# Fitting a minibinder to the helices of a KaiC-like domain

How does a small protein cover a surface that is partly greasy and partly charged? The site considered here, on a KaiC-like domain-containing protein from a Candidatus Aenigmatarchaeota archaeon, mixes isoleucine, methionine and phenylalanine with arginine, lysine and acidic side chains. A binder has to shelter the nonpolar groups from water while leaving the charges either solvated or paired.

The target sequence: MDILHEGKNNLLIFLGTEDKYMPKIIEVLKSIDPKIKLCYVCVSTTYDDALSEFEFRGIKKKRLFFIDTLTSHYQKHRKTKTCMFVSSPANLNEIQDTMKKAIIEKGCKIVIFDSVSKLLTYTKPHSIIRLAHKIVIENTKTKTIFILLKSDNIPQEENKQLIKDLAMFADKVIDLDASLIL

The starting design, a 74-residue minibinder: MTLREIFKEAADEVDGMNPPSYAFKLFLLSLSDPNFNIEKVDKSSIKRYLRKYKKELSDNPEYRKIIDELIKRL

Predicted starting complex, target first:
């Protein structure tokens, strides 16, 4: 499955279930040319936990650059060459600016946002949708993957609206629960 | 008119349509956002997304006309 087809597919939505999606994401990442640098935006988990999961599953650290939105919200972070820290997951402008900086300075060709649905804990659907518009249009040479989750732990009606509106904007929607139809 | 003003005016026009498209209105507001430098963005990228909305909203000729006008002004 070539979900990373070059050209005009700038935004992909991966729709999954909160407790089941990570093995499918790992499978997708392993199918990507190992020379391609990845940017992973951490909202559902921390940088430390995401890195540990990826290394355990065989994704090499050198392929990865991280944006952590959670750690600095709760505690002081240590400096690292592989992660930029945003002060809060609610600061959507800082997320936007940090993503652009990571893409440019670290040469990331693919961005994985894990997860856009969890931003609903911190902000409203319309703000998240506007963030998505600006990120995708500003970064036309990158392919962005938004992970959206069917989850009991987030506002259900707002999440349904978020999925609907982002699907209209996205180039492709891939249901991770329906297997590898990419 | 600036590109930002053009998109803001279009968002107001979409808001007055029957039925309005909230998704398309929100897209236009994103392009007119002060925190978005529309003058520095590749216009072919904007045109691509406008064409997607044109396809999605094609049942309503008023949306087709607005989108065609926006593409022409870019």
């Amino acid at each position: 499955m070539d979900i990373l087809h070059e050209g005009k597919n700038n935004l992909l939505i991966f729709l999954g279930t909160e407790d089941k999606y990570m093995p499918k994401i790992i499978e997708v990442l392993k199918s990507i040319d190992p020379k391609i640098k990845l940017c992973y935006v951490c909202v559902s988990t921390t940088y430390d936990d995401a890195l540990s999961e990826f290394e355990f599953r065989g994704i090499k650290k050198k392929r990865l650059f991280f944006i952590d939105t959670l750690t600095s919200h709760y505690q002081k972070h240590r400096k690292t060459k592989t992660c930029m820290f945003v002060s809060s997951p609610a600061n959507l402008n800082e997320i936007q600016d940090t993503m652009k900086k990571a893409i440019i300075e670290k040469g990331c060709k693919i961005v994985i946002f894990d997860s856009v649905s969890k931003l609903l804990t911190y902000t409203k659907p319309h703000s998240i949708i506007r963030l998505a518009h600006k990120i995708v249009i500003e970064n036309t040479k990158t392919k962005t993957i938004f992970i959206l989750l069917k989850s009991d732990n987030i506002p259900q009606e707002e999440n349904k609206q978020l999925i609907k509106d982002l699907a209209m904007f996205a180039d492709k929607v891939i249901d991770l629960d329906a297997s590898l139809i990419l | 008119m600036t590109l930002r003003e053009i998109f803001k005016e279009a968002a107001d026009e979409v808001d007055g349509m029957n039925p309005p498209s909230y998704a398309f209105k929100l897209f236009l507001l994103s392009l007119s956002d002060p925190n978005f430098n529309i003058e520095k963005v590749d216009k072919s990228s904007i045109k691509r997304y406008l064409r997607k909305y044109k396809k999605e909203l094609s049942d309503n000729p008023e949306y087709r006309k607005i989108i065609d006008e926006l593409i022409k002004r870019l």

All structures and outcomes here are computed, not measured, and come from judging the interface of each predicted complex. Each trial makes one or more changes to the running best, which at first is the starting design, and is compared with it.

## Helix 2 and the loop that follows it

Q: Val41, in the binder's loop, rests against the target's Ile137. What does the extra carbon of V41I do?

A: The calculation has no real preference, and valine stays. Ile41 touches the target's Glu138 instead of Ile137, so it appears to trade one contact for another.

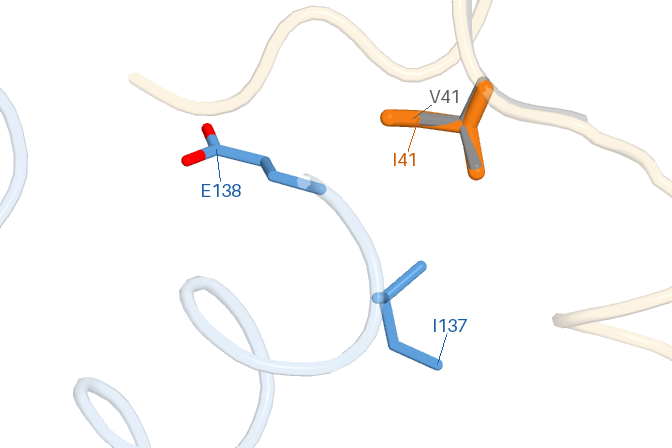
V41I beside the target's Ile137 and Glu138, with the old side chain in gray, the new one in orange and target residues in blue. In every panel, a dashed line is a polar contact in that particular model; some don't hold up in repeat predictions, and the text doesn't count them.

Q: Leu26, on the binder's helix 2, lies across the target's His126, Ile129 and Arg130. How does L26Y fare?

A: It is disfavored by the calculation. Tyrosine keeps His126 and Arg130 but loses Ile129, and binder Ser30 loses its hydrogen bond to the target's His133. A flat ring probably fits here less snugly than a branched aliphatic chain.

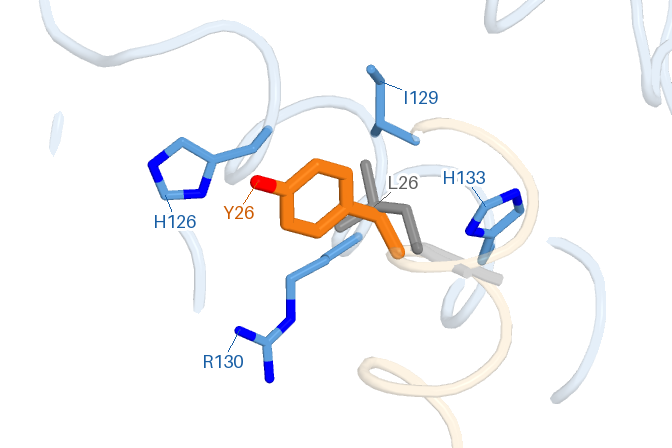
L26Y with the target's His126, Ile129, Arg130 and His133.

Q: Binder Ser30 hydrogen-bonds to the target's His133, while Val41 leans on its Ile137. What happens with S30A and V41Y together?

A: The calculation strongly disfavors the pair. Ala30 has no hydroxyl for His133 and touches the target's Lys134, while Tyr41 meets Ile137 and Glu138 and hydrogen-bonds to Lys100. Binder Leu29 loses its backbone hydrogen bond to the target's Arg130. Helix 2 may have shifted, but either change could be responsible.

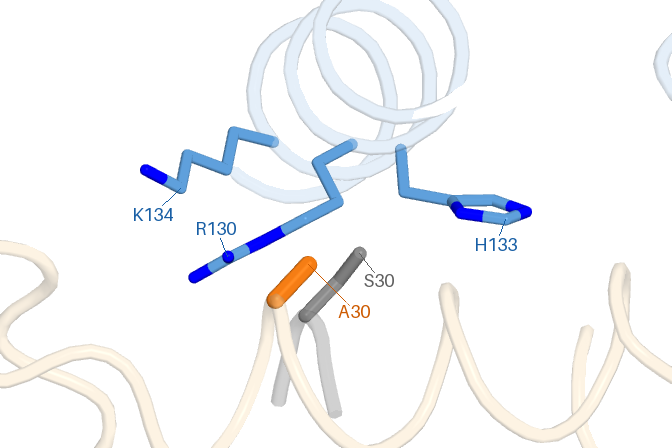
S30A with the target's Arg130, His133 and Lys134.

## Polar contacts along helices 2 and 3

Q: Lys52, on the binder's helix 3, hydrogen-bonds to the backbone of the target's Ala170. What follows when K52E reverses its charge?

A: This change is disfavored. Glu52 loses that bond and only grazes the target's Met168, and the salt bridge from binder Arg48 to target Asp171 also disappears. Glutamate cannot donate a hydrogen bond to a backbone carbonyl, and it is probably repelled by Asp171.

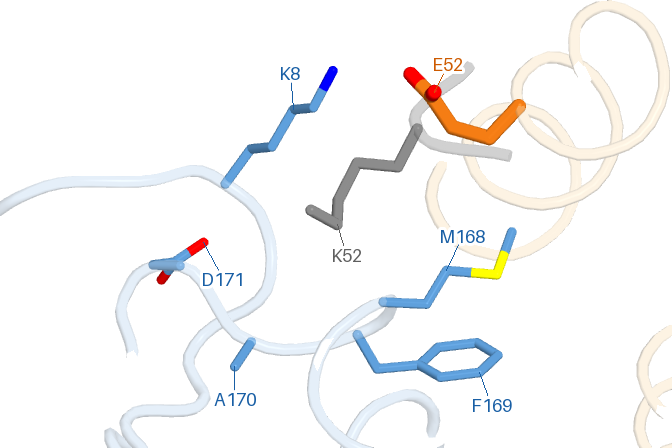
K52E with the target's Lys8, Met168, Phe169, Ala170 and Asp171.

Q: Leu29, on the binder's helix 2, uses its backbone to hydrogen-bond with the target's Arg130. Does L29H make a difference?

A: It does, with histidine disfavored by the calculation. The backbone bond survives, but binder Leu26 loses touch with the target's Arg130, and binder Tyr53 with Met168. The contacts at position 29 itself offer no explanation.

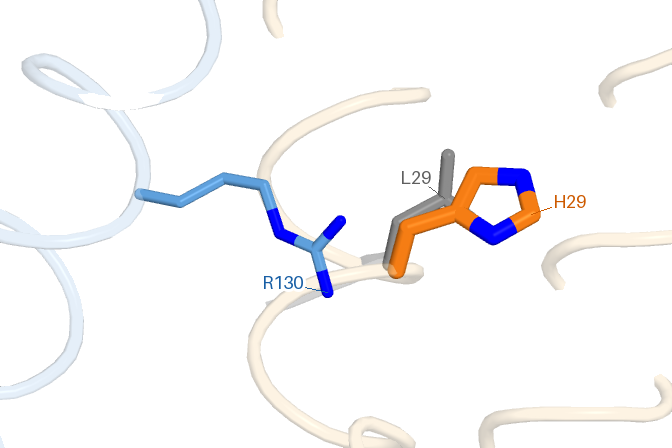
L29H next to the target's Arg130.

Q: Binder Ser30 bonds to the target's His133, and Tyr49 on helix 3 covers its Val136, Ile137 and Phe169. What comes of S30K with Y49R?

A: The combination is heavily disfavored, and the complex is too uncertain for its contacts to be read. Lysine lands near basic target residues and arginine over a nonpolar patch. Either could plausibly do the damage.

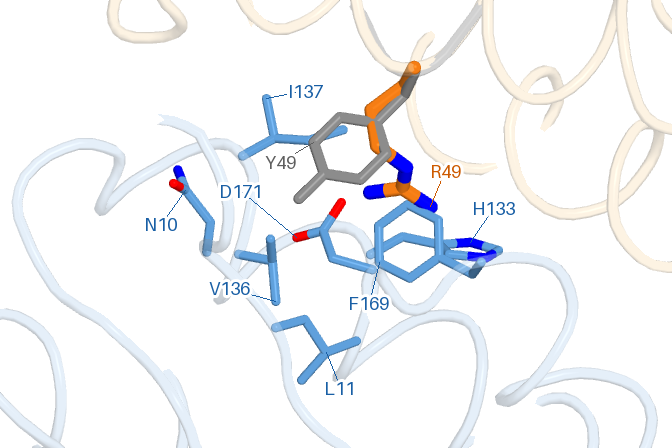
Y49R, with the variant laid onto the earlier design's pose, near the target's Asn10, His133, Val136, Ile137, Phe169 and Asp171.

Q: Arg48, on the binder's helix 3, touches the target's Lys8, hydrogen-bonds to its backbone and forms a salt bridge with Asp171. What about R48K?

A: The calculation rates the two about equally, so arginine remains. Lysine keeps the backbone bond and the salt bridge, and adds a hydrogen bond to the target's Asn10. A long, positive side chain seems to be what counts.

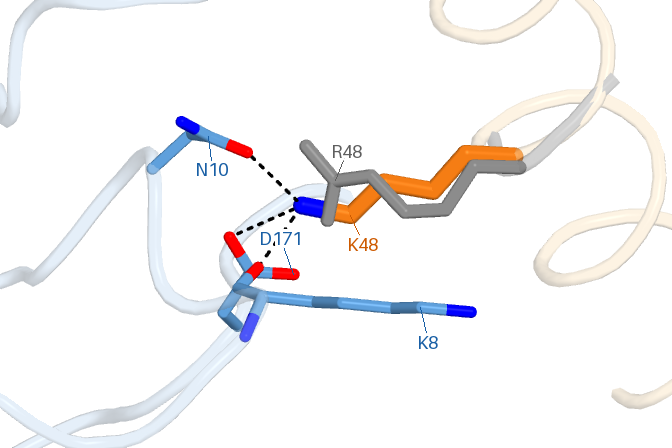
R48K with the target's Lys8, Asn10 and Asp171.

## Around the target's Ile137

Q: Leu31, on the binder's helix 2, just brushes the target's Ile137, while Phe36 in the loop spreads over Lys134, Ile137 and Glu138. How do L31F and F36V do as a pair?

A: They are strongly disfavored by the calculation, which finds no reliable placement for the binder. Valine may be too short to replace the ring at 36, or the new ring at 31 may crowd its neighbors. This trial cannot separate the two.

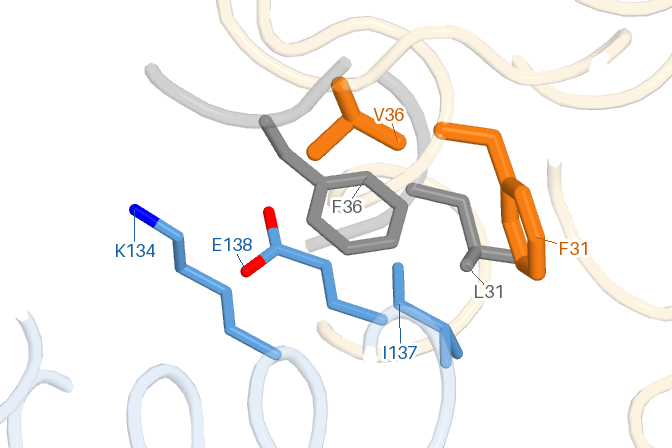
F36V and L31F with the target's Lys134, Ile137 and Glu138.

Q: Ser45, on the binder's helix 3, lies just within reach of the target's Ile137 and Thr140. What does S45A do?

A: The calculation favors it, and this design becomes the running best. Ala45 touches the same residues just as lightly. Binder Val41 gains contact with the target's Glu138, while Phe27 slips off Ile137, and Tyr53 and Glu56 off Met168. These shifts do not clearly explain the gain. Alanine may help by stabilizing the helix and removing a hydroxyl from beside a nonpolar surface.

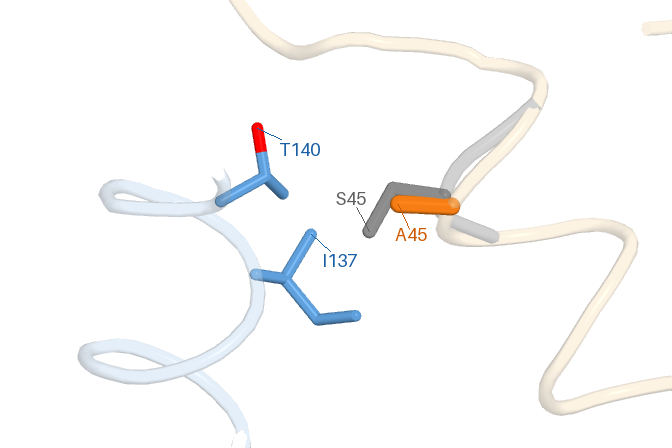
S45A beside the target's Ile137 and Thr140.

Q: With Ala45 in place, binder Val41 touches both Ile137 and Glu138 on the target. How does V41I fare in this setting?

A: Here it is disfavored. Ile41 again reaches only Glu138, although binder Phe27 regains Ile137. Since valine now has both partners, the earlier even trade has probably become a loss. The same change can behave differently once its neighbors change.

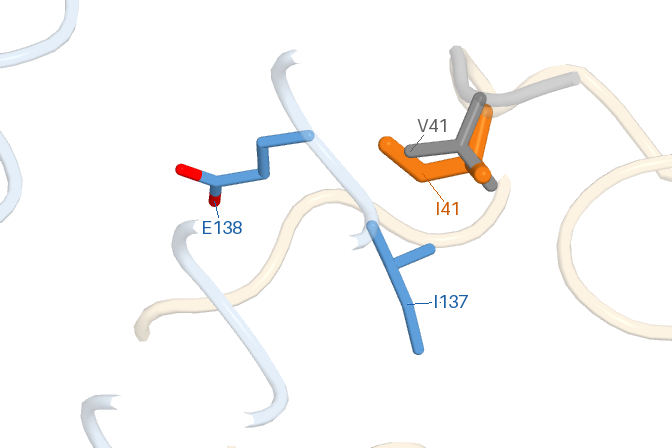
V41I in the Ala45 design, with the target's Ile137 and Glu138.

Q: Binder Tyr49 lies over the target's Val136, Ile137 and Phe169. What happens when Y49M swaps the ring for a flexible chain?

A: The result is about level, and tyrosine is kept. Methionine covers the same patch and also reaches the target's Asn9 and His133, while binder Ser30 loses its hold on His133. Nonpolar coverage seems to matter more here than an aromatic ring.

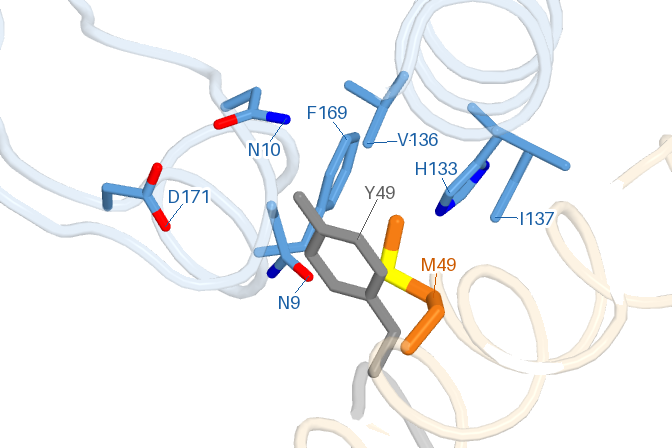
Y49M with the target's Asn9, Asn10, His133, Val136, Ile137, Phe169 and Asp171.

Q: Phe36, in the binder's loop, sits against the target's Lys134, Ile137 and Glu138. What is the effect of F36L?

A: The calculation neither favors nor disfavors it, so phenylalanine stays. Leucine keeps the same partners. It is apparently large enough to cover Ile137 and the carbon stems of the charged residues.

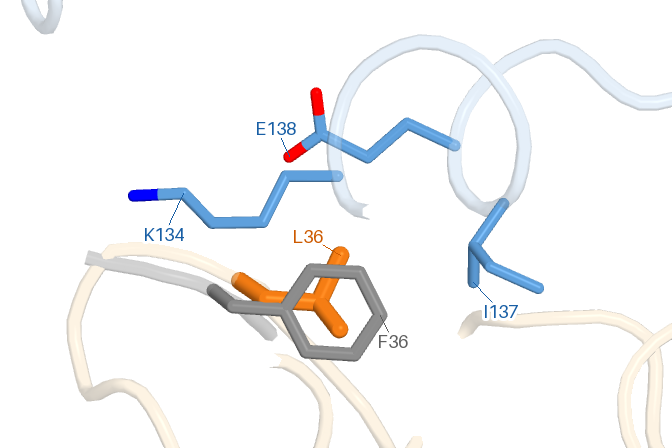
F36L against the target's Lys134, Ile137 and Glu138.

Q: And what of F36S, which replaces the same ring over the target's Lys134, Ile137 and Glu138 with a small polar group?

A: Serine is sharply disfavored by the calculation. It makes only a glancing contact with Glu138, and binder Lys52 loses a hydrogen bond to the backbone of the target's Phe169. Together with the leucine result, this suggests that position 36 needs nonpolar bulk, and that F36V may have contributed to the earlier pair's loss.

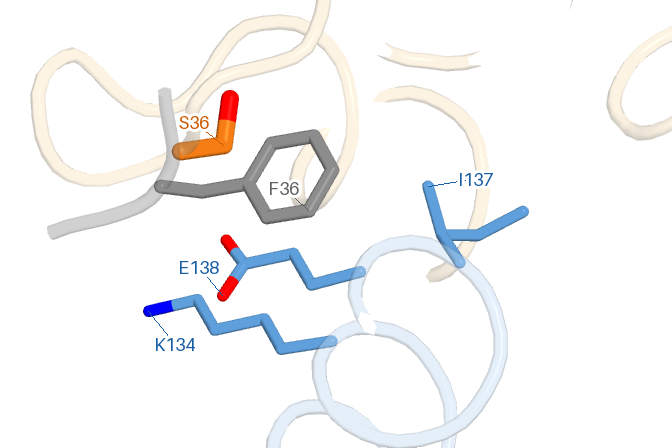
F36S with the target's Lys134, Ile137 and Glu138.

## From the target's His133 to Asp171

Q: In the running best, Phe27 on the binder's helix 2 touches the target's His133 and Phe169. How does F27L compare?

A: Leucine is favored by the calculation and joins Ala45 in the running best. It keeps only His133, but the binder makes new contacts elsewhere: Asn37 forms a backbone hydrogen bond to the target's Glu138, Ala45 settles against Thr140, and Tyr53 returns to Met168. The smaller side chain may let the rest of the binder sit closer.

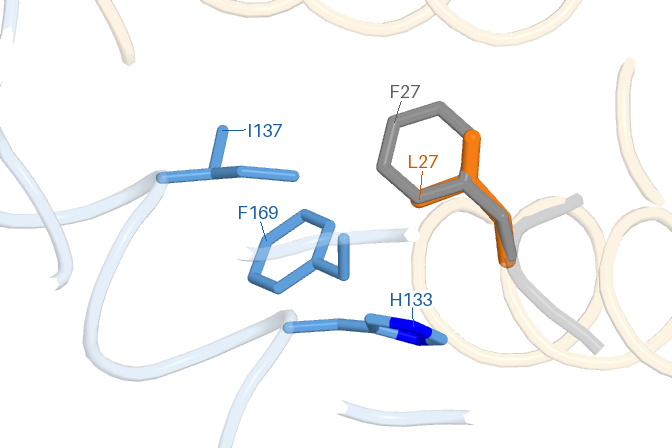
F27L with the target's His133, Ile137 and Phe169.

Q: Ala23, on the binder's helix 2, now only skims the target's Asp165 and Met168, and Glu56 on helix 3 touches Met168. What do A23V and E56I do together?

A: The calculation favors the pair, and both are carried forward. Val23 fits against the target's Asp165, Met168 and Phe169, while Ile56 gives Met168 a nonpolar neighbor. Binder Ser30 moves its hydrogen bond from the target's His133 to the backbone of Arg130. Better cover around Met168 is a likely reason, though the credit cannot be divided between the changes.

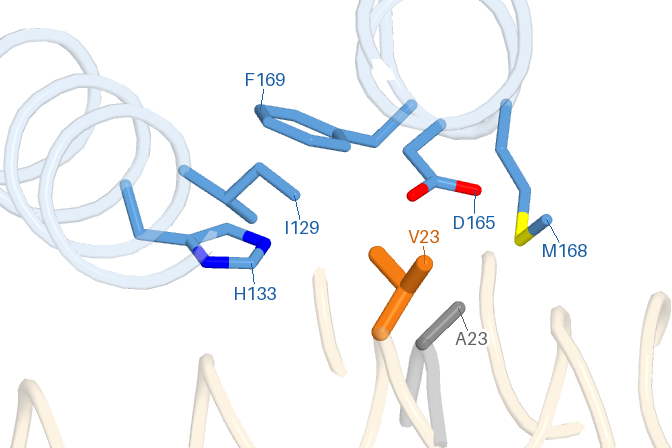
A23V with the target's Ile129, His133, Asp165, Met168 and Phe169.

Q: Binder Arg48 still bonds to the backbone of the target's Lys8 and pairs with Asp171. What does R48K do in this design?

A: Once again the calculation is essentially indifferent, and arginine stays. Lysine preserves both interactions, supporting the idea that either positive residue can serve.

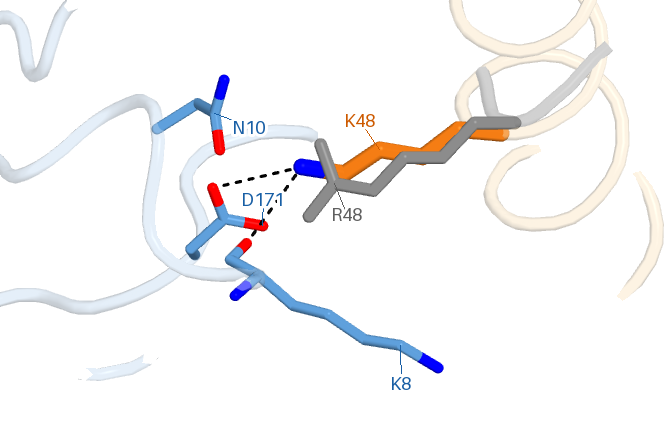
R48K with the target's Lys8, Asn10 and Asp171.

Q: Binder Val23 nestles against the target's Asp165, Met168 and Phe169. What happens when V23G removes its side chain?

A: Glycine is disfavored. It loses Phe169 and retains only faint contact with Asp165 and Met168, and binder Ser30 returns to the target's His133. Valine probably fills useful space, although glycine's weak tendency to form helices could also contribute. This shows that position 23 matters, without settling how much valine gains over alanine.

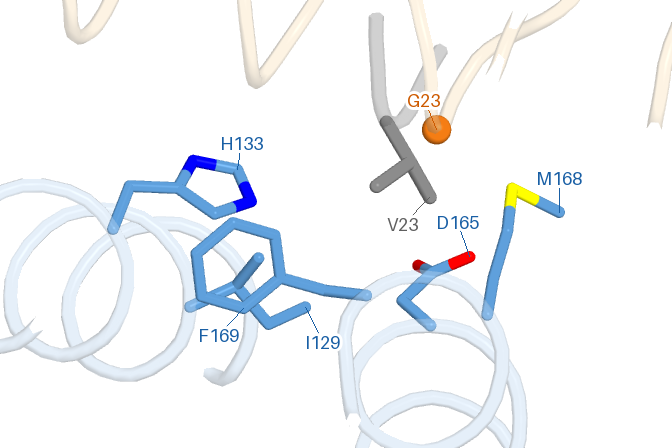
V23G with the target's Ile129, His133, Asp165, Met168 and Phe169.

Q: Binder Leu27 touches the target's His133, and Asp33 in the loop forms salt bridges with its Arg130 and Lys134. How do L27H and D33E fare together?

A: The pair is disfavored by a wide margin. His27 makes a backbone hydrogen bond to His133 and reaches the target's Phe169, and Glu33 keeps the salt bridges. However, binder Leu29 and Ser30 lose their hydrogen bonds to Arg130. A polar ring may be costly at 27, or the longer acid may displace the end of helix 2, and neither is tested alone.

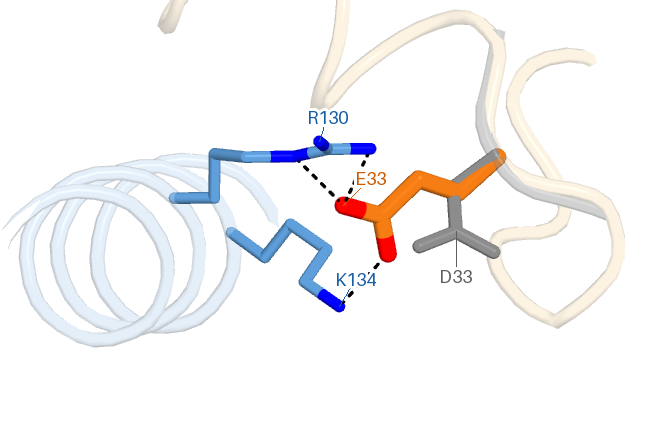
D33E with the target's Arg130 and Lys134.

## The whole interface

The best design overall carries A23V, F27L, S45A and E56I. The calculation strongly favors it over the starting design and predicts its interface with confidence, though whether it really binds is unknown.

Its sequence: MTLREIFKEAADEVDGMNPPSYVFKLLLLSLSDPNFNIEKVDKSAIKRYLRKYKKILSDNPEYRKIIDELIKRL

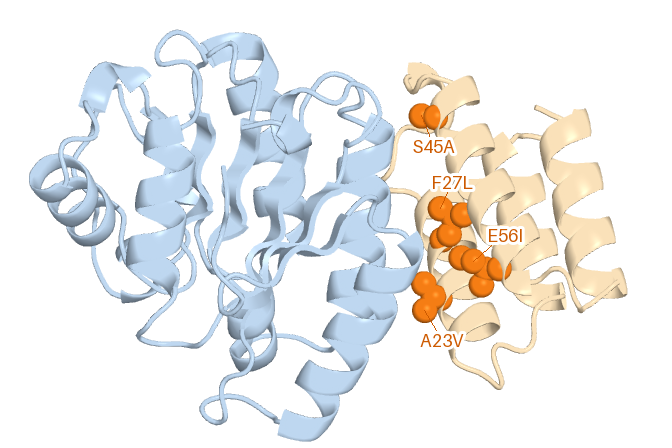
The final complex, with the target in pale blue, the binder in pale orange and the side chains that differ from the start as orange spheres.

What the predictions favor on this target is nonpolar cover of the right size. Binder position 36 needs a substantial hydrophobic side chain, phenylalanine or leucine, over the target's Lys134 and Glu138. Position 49 takes tyrosine or methionine over Val136, Ile137 and Phe169. Val23 and Ile56 are favored as a pair around Met168. Bigger is not always preferred: leucine does better than the aromatics tried at 26 and 27, and valine is the safer choice at 41. Alanine suits 45, beside the target's Ile137.

The favored design surrounds this cover with complementary charges. Binder Asp33 faces the target's Arg130 and Lys134, with Leu29 and Ser30 adding hydrogen bonds to Arg130. Lys52 and a positive residue at 48, either arginine or lysine, face the target's Asp171 and nearby backbone.

The predictions argue against an acid at 52, a small polar residue at 36, glycine at 23 and histidine at 29. The pairs S30A with V41Y, S30K with Y49R, L31F with F36V, and L27H with D33E are also best avoided, though the cost of each member alone remains unknown.